# Side-chain swaps in a nanobody against TusB

The starting design is a 122-residue nanobody directed at TusB, a sulfurtransferase complex subunit from Methanomassiliicoccales. All structures and binding outcomes here are computed estimates, and none has been measured.

Target: MRSKLFIMLKSPHEFTGYDLVRSMGEGAPSAALLFEDAVLFAANAKKGKEIGSVVKDVYVIKDDWEARGLPLAMPGFKIVDYSEAVDLIMERFEQTITV

Starting design: QVQLAESGGGLVQAGGSLRLSCAASGRNVKLLALGWFRQAPGKERDFVAGILLMVDRLYYADSVKGRFTITRDNYKNTLYLQMDSLKPEDTAVYYCKGLYKPGGSYINNKVWGQGTLVTVSS

This is the structural model for those sequences.
């Protein structure tokens, strides 16, 4: 199964892509990469657990996270800078899906 | 589909400048990212500089910060890499890579250009 990176920009309030992430990511190495308001998944334990249950790893863009100044509710999420984000998007995952 | 066309490579002396171009063409697609990579003989391909269009952010590898500048021409759908203060270690084949979303698809596609050779002599 091809590895899949789900690129997420929508806040937990706006996000409706759980079924798509679950179905496309099942049986494959999968991760989510959270940009912009999607970083708020890391500040909300309920929403963070929901997205964390459908992918193996969750990456959070450092600059977007720090700009919002909230306490981290999901310690298992991985904070990454743009260098690692570019590597994830362009090199480390076979497919990317914007949800 | 997107096609990428690089140009602007050549031979230059250390301290000199070159400008690379990456022209993106394609219909019914949304470009999400464009980036420059380089590969020296016998080495792995490394990221140089690029833009994450989906969030409108530029990024540069530490080795080129302050020397290389990304600009783009939205009219021509072209990304430029201005390379100043070139060093012999910048010698490589430079590739443009794009990430784009075809209309009606959930899956983003990746495409490489053919590459353009930059040689920096001492």
């Amino acid at each position: 199964m091809r590895s899949k990176l789900f690129i997420m920009l929508k806040s937990p309030h706006e996000f409706t892509g759980y079924d798509l992430v679950r179905s496309m990511g099942e049986g494959a190495p999968s991760a989510a990469l959270l940009f912009e308001d999607a970083v708020l998944f890391a500040a909300n334990a309920k929403k963070g657990k929901e997205i964390g249950s459908v992918v193996k790893d969750v990456y959070v863009i450092k600059d977007d996270w720090e700009a919002r100044g909230l306490p981290l509710a999901m310690p298992g999420f991985k904070i990454v800078d743009y260098s690692e984000a570019v590597d994830l998007i362009m090199e480390r995952f076979e497919q990317t899906i914007t949800v | 589909q997107v096609q990428l066309a690089e140009s602007g490579g050549g031979l230059v002396q250390a301290g000199g400048s070159l400008r690379l171009s990456c022209a993106a063409s394609g219909r019914n697609v949304k470009l999400l990212a464009l980036g420059w990579f380089r590969q020296a003989p016998g080495k792995e391909r490394d990221f140089v500089a690029g833009i994450l269009l989906m969030v409108d952010r530029l990024y540069y590898a530490d080795s080129v910060k302050g020397r290389f500048t990304i600009t783009r021409d939205n009219y021509k759908n072209t990304l430029y890499l201005q390379m100043d203060s070139l060093k012999p270690e910048d010698t490589a084949v430079y590739y443009c890579k794009g990430l784009y979303k075809p209309g009606g698809s959930y899956i983003n596609n990746k495409v490489w250009g053919q590459g353009t050779l930059v040689t920096v002599s001492s």

Numbering runs sequentially along each chain, without an antibody scheme. The binder's CDR2 loop lies over target Ile7, Leu9, Phe35, Glu36 and Tyr82. Its framework residues Phe37 and Phe47 rest on helical target residues Met90 and Val86, while CDR3 reaches Met90 and runs alongside the target strand containing Thr96.

Each mutant carries swaps in the binder and is compared with the reference, the best design up to that point.

## p.Val55Ile, p.Tyr59Glu, p.Asn108Asp and p.Lys110Ser

Val55 touches target Leu9, Phe35 and Glu36, and Tyr59 touches Tyr82 and Val86. Asn108 hydrogen-bonds to target Thr96 and Thr98; Lys110 bonds to the target backbone and leans on Met90. Do these swaps give the target a stronger partner?

Prediction: No, a weaker one. Asp108 keeps its bonds, but Ser110 loses contact and binder Lys97 loses its salt bridge to target Glu91. Those losses may contribute, though no swap is isolated. The reference stays.

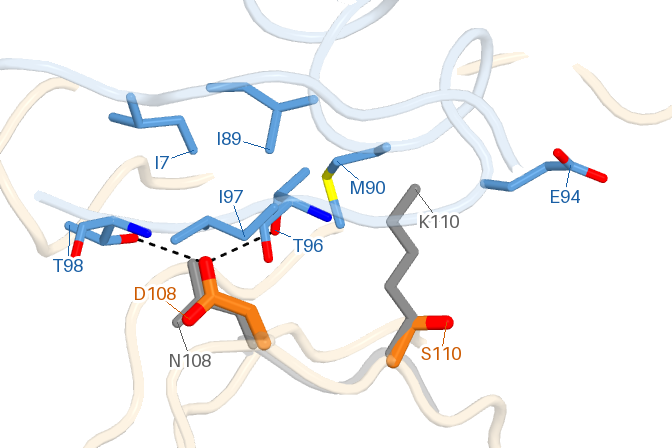
The p.Asn108Asp and p.Lys110Ser swaps near target Met90, Thr96 and Thr98, with old side chains gray, new ones orange and target residues blue. In every panel, a dashed line is a polar contact in that particular model; some don't hold up in repeat predictions, and the text doesn't count them.

## p.Met54Phe

Met54, in CDR2, touches only target Ile7. Is phenylalanine here bad news for binding?

Prediction: No, it is good news. The ring keeps target Ile7 and adds Leu9, Phe35 and Ile89, probably filling this hydrophobic patch more fully. This mutant becomes the reference.

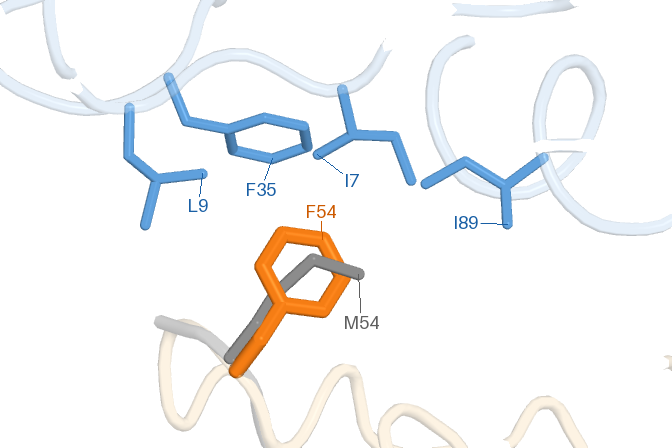
The p.Met54Phe swap with target Ile7, Leu9, Phe35 and Ile89.

## p.Lys101Arg

Lys101, in CDR3, has no lasting contact with the target. Does arginine weaken or strengthen binding?

Prediction: Neither; binding is about steady. Arg101 hydrogen-bonds to target Thr98, but perhaps this bond merely replaces one to water. The swap is not kept.

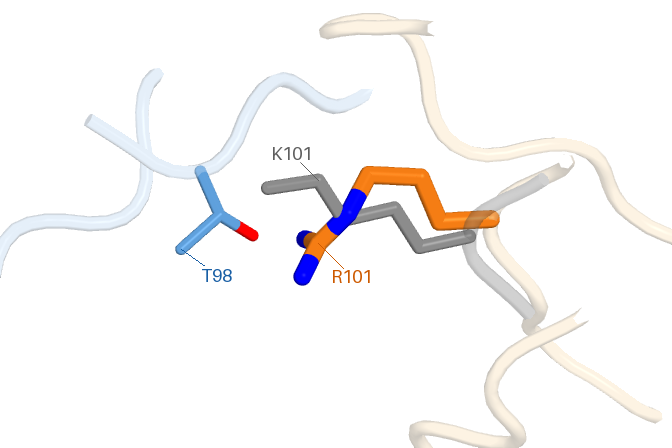
The p.Lys101Arg swap with target Thr98.

## p.Pro102Tyr, p.Gly103Ile, p.Tyr106His and p.Asn109His

Of these CDR3 residues, only Tyr106 has a steady contact, with target Leu20. How does the set look for binding?

Prediction: Promising, as binding improves. His106 retains target Leu20 and gains two hydrogen bonds to the Thr98 backbone, one from its own backbone. That may secure the strand pairing, although the other three swaps, still out of contact, could help by shaping the loop. All four enter the reference.

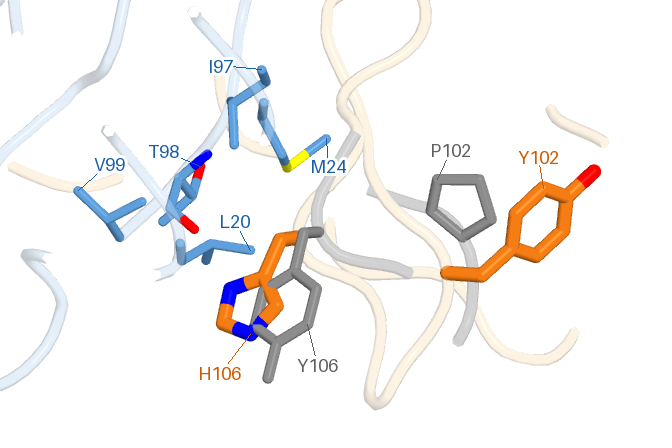
The p.Tyr106His and p.Pro102Tyr swaps near target Leu20, Met24 and Thr98.

## p.Lys110Val

Lys110 lies against target Met90 and hydrogen-bonds to the backbone of Ile89, Met90 and Phe93. Does valine make the binder a stronger partner?

Prediction: No, a weaker one. Val110 is apparently too short to reach the target, and binder Lys97 loses its bridge to target Glu91. New contacts from binder Tyr59 and Lys101 evidently do not compensate. Lysine stays.

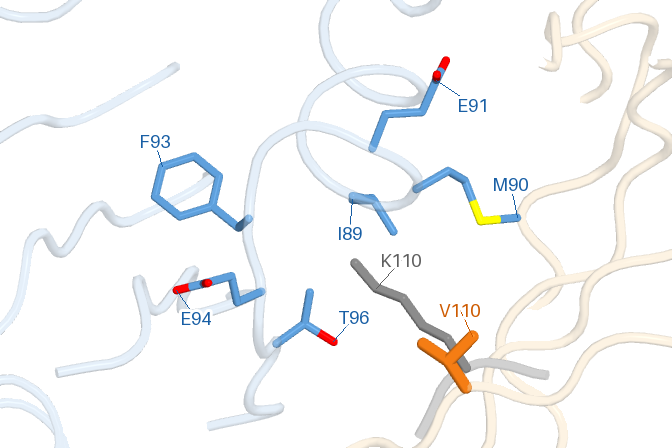
The p.Lys110Val swap near target Ile89, Met90 and Phe93.

## p.Asn108Leu

Asn108 pairs its backbone with target Thr96 and also hydrogen-bonds to the Thr96 and Thr98 side chains. Is leucine bad news for binding?

Prediction: Yes, it is. Leu108 keeps the backbone pairing and touches both threonines, but cannot bond to their hydroxyls, which likely explains the cost. The reference is unchanged.

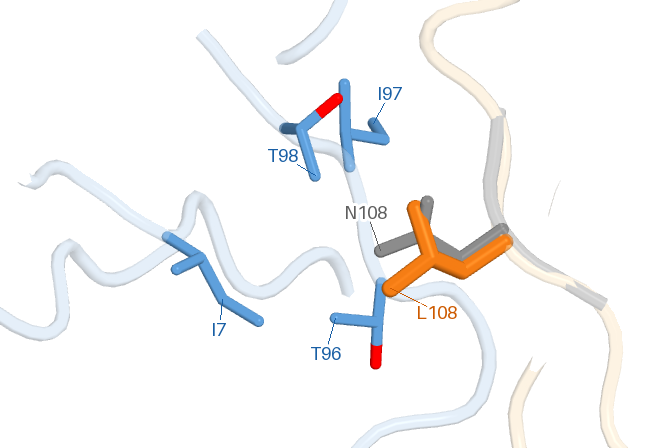
The p.Asn108Leu swap with target Thr96, Ile97 and Thr98.

## p.Ile107Phe

Ile107, in CDR3, rests on target Met24. Does a larger, aromatic residue weaken or strengthen binding?

Prediction: It weakens binding. Phe107 adds target Gln95 and Ile97, while binder Leu52 slips off target Val86. The contacts offer no clear explanation. Isoleucine stays.

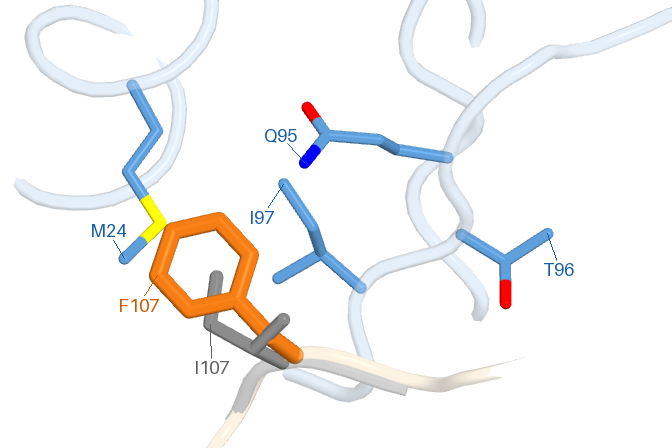
The p.Ile107Phe swap with target Met24, Gln95 and Ile97.

## p.Leu32Lys, p.Phe54His, p.Asn108Asp and p.Lys110His

Leu32, in CDR1, grazes target Thr98. Phe54 fills the hydrophobic patch, Asn108 bonds to the target threonines, and Lys110 holds the target backbone around Met90. How do these swaps look for binding?

Prediction: Very poor; binding deteriorates sharply. No reliable binding arrangement emerges, so new contacts cannot be read. A polar histidine facing the hydrophobic patch is one possible cause among several. None is kept.

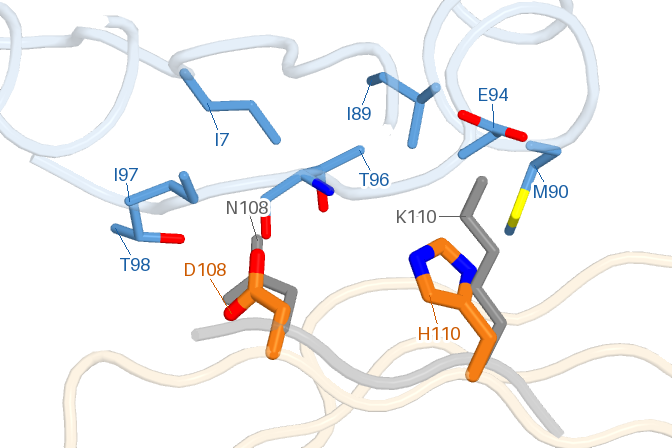
The p.Asn108Asp and p.Lys110His swaps near target Met90, Thr96 and Thr98, with the mutant laid onto the reference pose.

## p.Phe54Tyr

Phe54 contacts target Ile7, Leu9, Phe35 and Ile89. Does adding a hydroxyl give the target a stronger partner?

Prediction: No, a far weaker one. Of those four, Tyr54 keeps only Ile7, and it hydrogen-bonds to target Thr98. The patch probably cannot accommodate the hydroxyl, which displaces the ring. Phenylalanine stays.

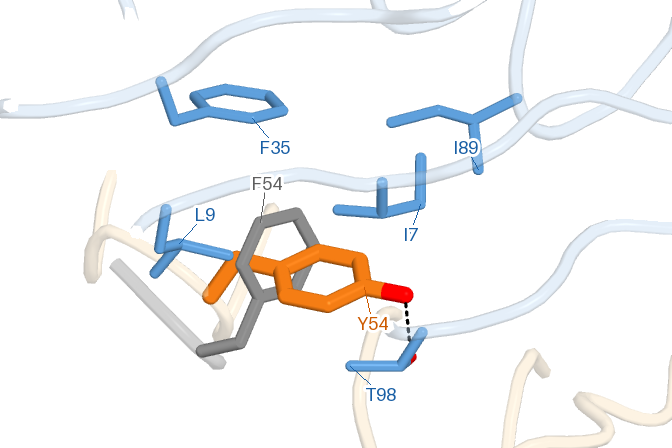
The p.Phe54Tyr swap with target Ile7, Leu9, Phe35, Ile89 and Thr98.

## p.Val55Arg, p.Tyr59Gln, p.Leu99Pro and p.His106Phe

Val55 touches target Phe35 and Glu36, Tyr59 touches Val86, and Leu99 touches Met90. His106 contacts target Leu20 and the Thr98 backbone. Is this combination bad news for binding?

Prediction: Yes, very bad news. Arg55 gains salt bridges to target Glu36 and Asp64, but Gln59 trades target Val86 for Ser83 and Phe106 loses one bond to Thr98. Proline might also distort CDR3. Blame cannot be assigned, and the reference stands.

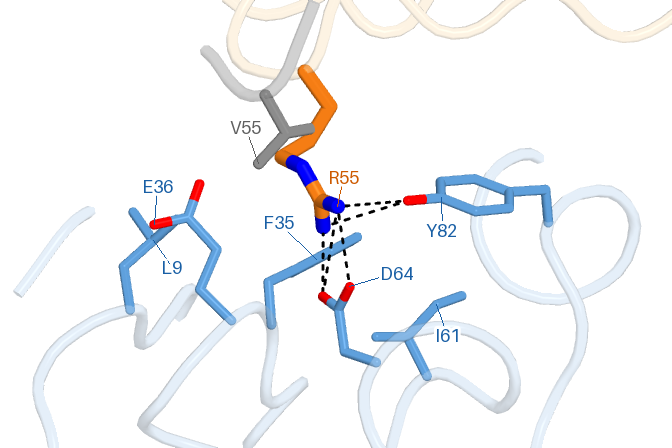
The p.Val55Arg swap with target Phe35, Glu36, Asp64 and Tyr82.

## p.Leu52Phe, p.Tyr59Ser, p.Leu99Gly and p.Ile107Leu

Leu52, in CDR2, sits against target Phe35, Val86 and Ile89. Tyr59, Leu99 and Ile107 touch target Val86, Met90 and Met24, respectively. Do these swaps weaken or strengthen binding?

Prediction: They weaken it greatly. Phe52 touches more residues, but the binder shifts: Gly99 hardly reaches target Met90, binder Phe37 leaves it, and Leu107 moves to target Arg2. Together the size changes seem to spoil the fit. All are dropped.

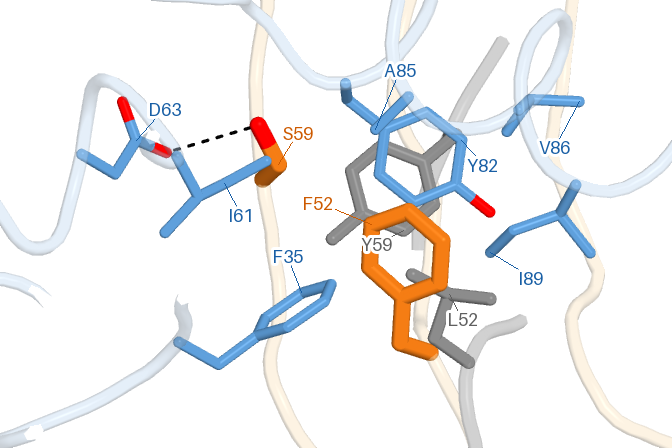
The p.Leu52Phe and p.Tyr59Ser swaps with target Phe35, Asp63, Tyr82 and Val86.

## p.Leu52Val

Leu52 spans target Phe35, Val86 and Ile89. How does a side chain one carbon smaller look for binding?

Prediction: Very poor, with a large loss of binding. Val52 only brushes target Phe35, and binder Phe54 loses target Ile89. The shorter residue probably leaves a gap in the hydrophobic core. Leucine stays.

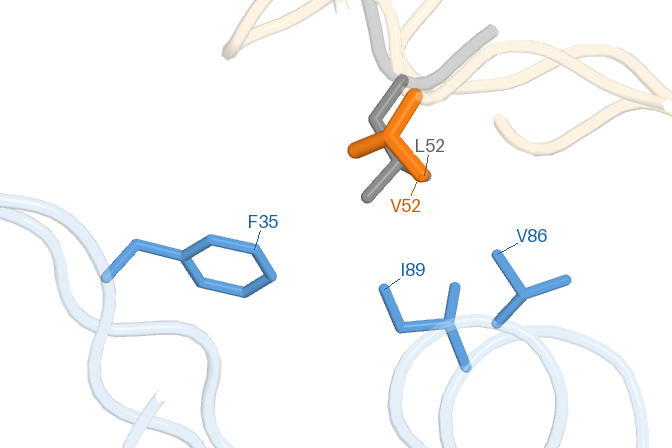
The p.Leu52Val swap with target Phe35, Val86 and Ile89.

## p.Arg57Gly

Arg57, in CDR2, forms salt bridges with target Glu36 and Asp64, and both leans on and hydrogen-bonds to Tyr82. Does glycine make the binder a stronger partner?

Prediction: No, a weaker one. All these contacts vanish, so the cost could come from lost charge pairing, lost packing or a looser loop. Arginine stays.

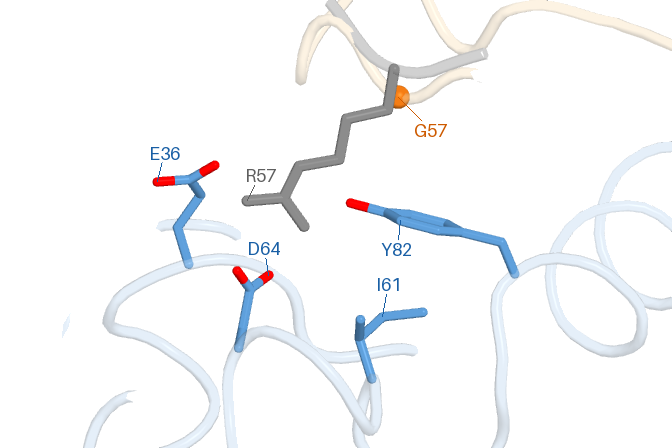
The p.Arg57Gly swap with target Glu36, Asp64 and Tyr82.

## p.Asn108Ile

Asn108 hydrogen-bonds to target Thr96 and Thr98. Is isoleucine bad news for binding?

Prediction: Yes, very bad news. Like leucine, it keeps the backbone pairing without the side-chain bonds. Binder Leu52 and Lys110 also lose their packing on target Val86 and Met90, so branching near the backbone may further disturb the fit. Asparagine stays.

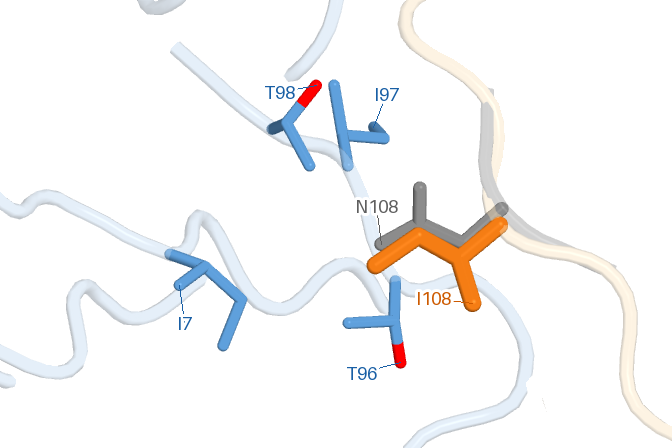
The p.Asn108Ile swap with target Thr96, Ile97 and Thr98.

## p.Lys110Leu

Lys110 offers backbone-directed hydrogen bonds and packing against target Met90. Does leucine weaken or strengthen binding?

Prediction: Neither; binding is roughly level. Leu110 loses the bonds but, unlike valine, still touches target Met90. This suggests that reaching the target matters more here than charge. The reference keeps lysine.

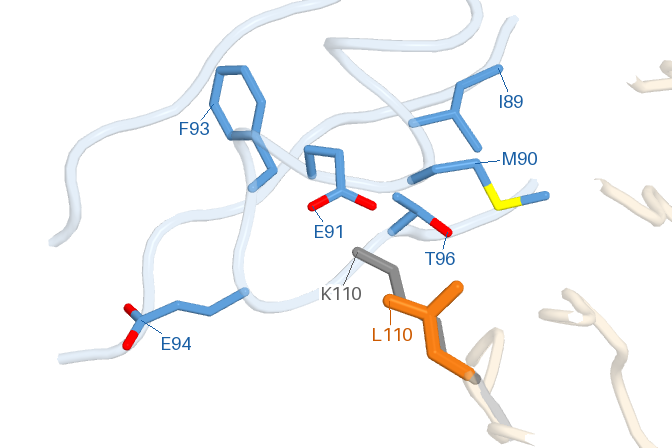
The p.Lys110Leu swap near target Ile89, Met90 and Phe93.

## p.Leu32Ile, p.Arg57Phe, p.Tyr59Lys and p.Asn108Arg

Leu32 skims target Thr98, Arg57 pairs with target Glu36 and Asp64, Tyr59 touches target Val86, and Asn108 bonds to the target threonines. How does this set look for binding?

Prediction: Very poor; binding falls steeply, and the binder cannot be placed with confidence. Other single swaps at 57 and 108 are costly, making these positions plausible but unproven causes. The reference stands.

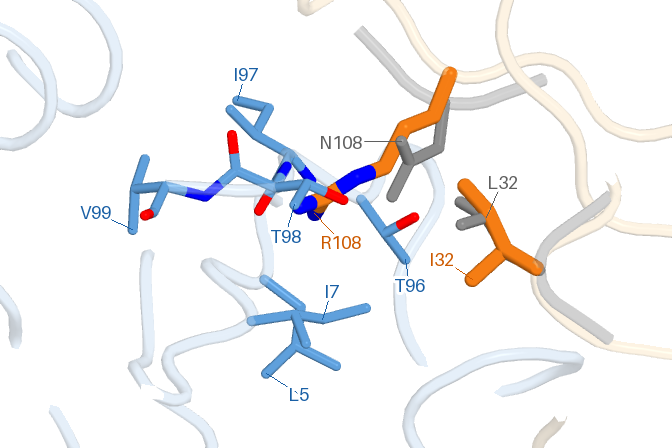
The p.Asn108Arg and p.Leu32Ile swaps near target Ile7, Thr96 and Thr98, with the mutant laid onto the reference pose.

## p.Tyr59Ile

In the reference, Tyr59 touches only target Val86. Does isoleucine give the target a stronger partner?

Prediction: Yes, a stronger one. Ile59 contacts target Tyr82, Ser83 and Val86, suggesting that a compact hydrophobic residue fits this helix better. The gain comes even though binder Arg57 loses its hydrogen bond to target Tyr82 and binder Lys110 its packing on target Met90. This mutant becomes the reference.

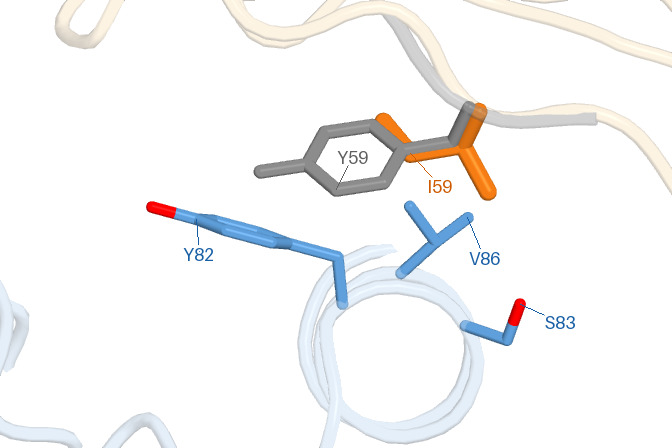
The p.Tyr59Ile swap with target Tyr82, Ser83 and Val86.

## What this target wants from a binder

The best design carries p.Met54Phe, p.Tyr59Ile, p.Pro102Tyr, p.Gly103Ile, p.Tyr106His and p.Asn109His. Its interface is modelled with confidence, and it is predicted to bind far better than the starting design.

Final design: QVQLAESGGGLVQAGGSLRLSCAASGRNVKLLALGWFRQAPGKERDFVAGILLFVDRLIYADSVKGRFTITRDNYKNTLYLQMDSLKPEDTAVYYCKGLYKYIGSHINHKVWGQGTLVTVSS

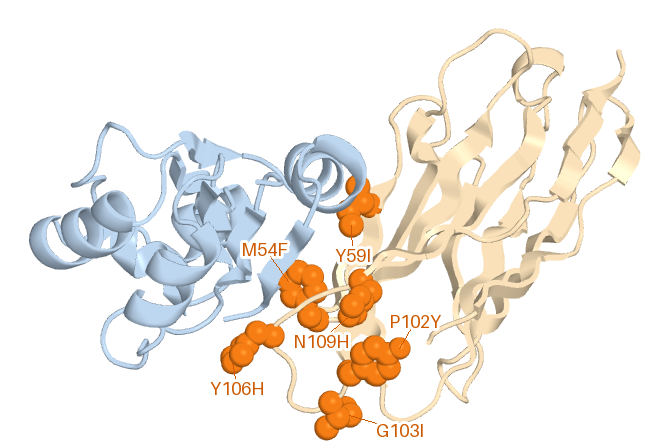
The final complex, with the target pale blue, the binder pale orange and side chains that differ from the start as orange spheres.

The predictions favor closely fitted hydrophobic residues in CDR2: Phe54 on target Ile7, Leu9, Phe35 and Ile89, Leu52 on target Phe35 and Val86, and Ile59 along the target helix. They prefer arginine to glycine at 57, although its only steady final contact is packing on target Tyr82. Binder Phe37, Phe47 and Lys97, never varied, cover target Val86, Met90 and Glu91.

In CDR3, they favor backbone pairing with the target strand and a small polar Asn108 facing target Thr96 and Thr98. His106 fits this pattern, though it is never tested alone. Ile107 suits target Met24, and position 110 appears to need the reach of lysine or leucine.

The predictions argue against a hydroxyl on the ring at 54, valine at 52 or 110, phenylalanine at 107, and leucine or isoleucine at 108. Extra contacts alone do not ensure better predicted binding.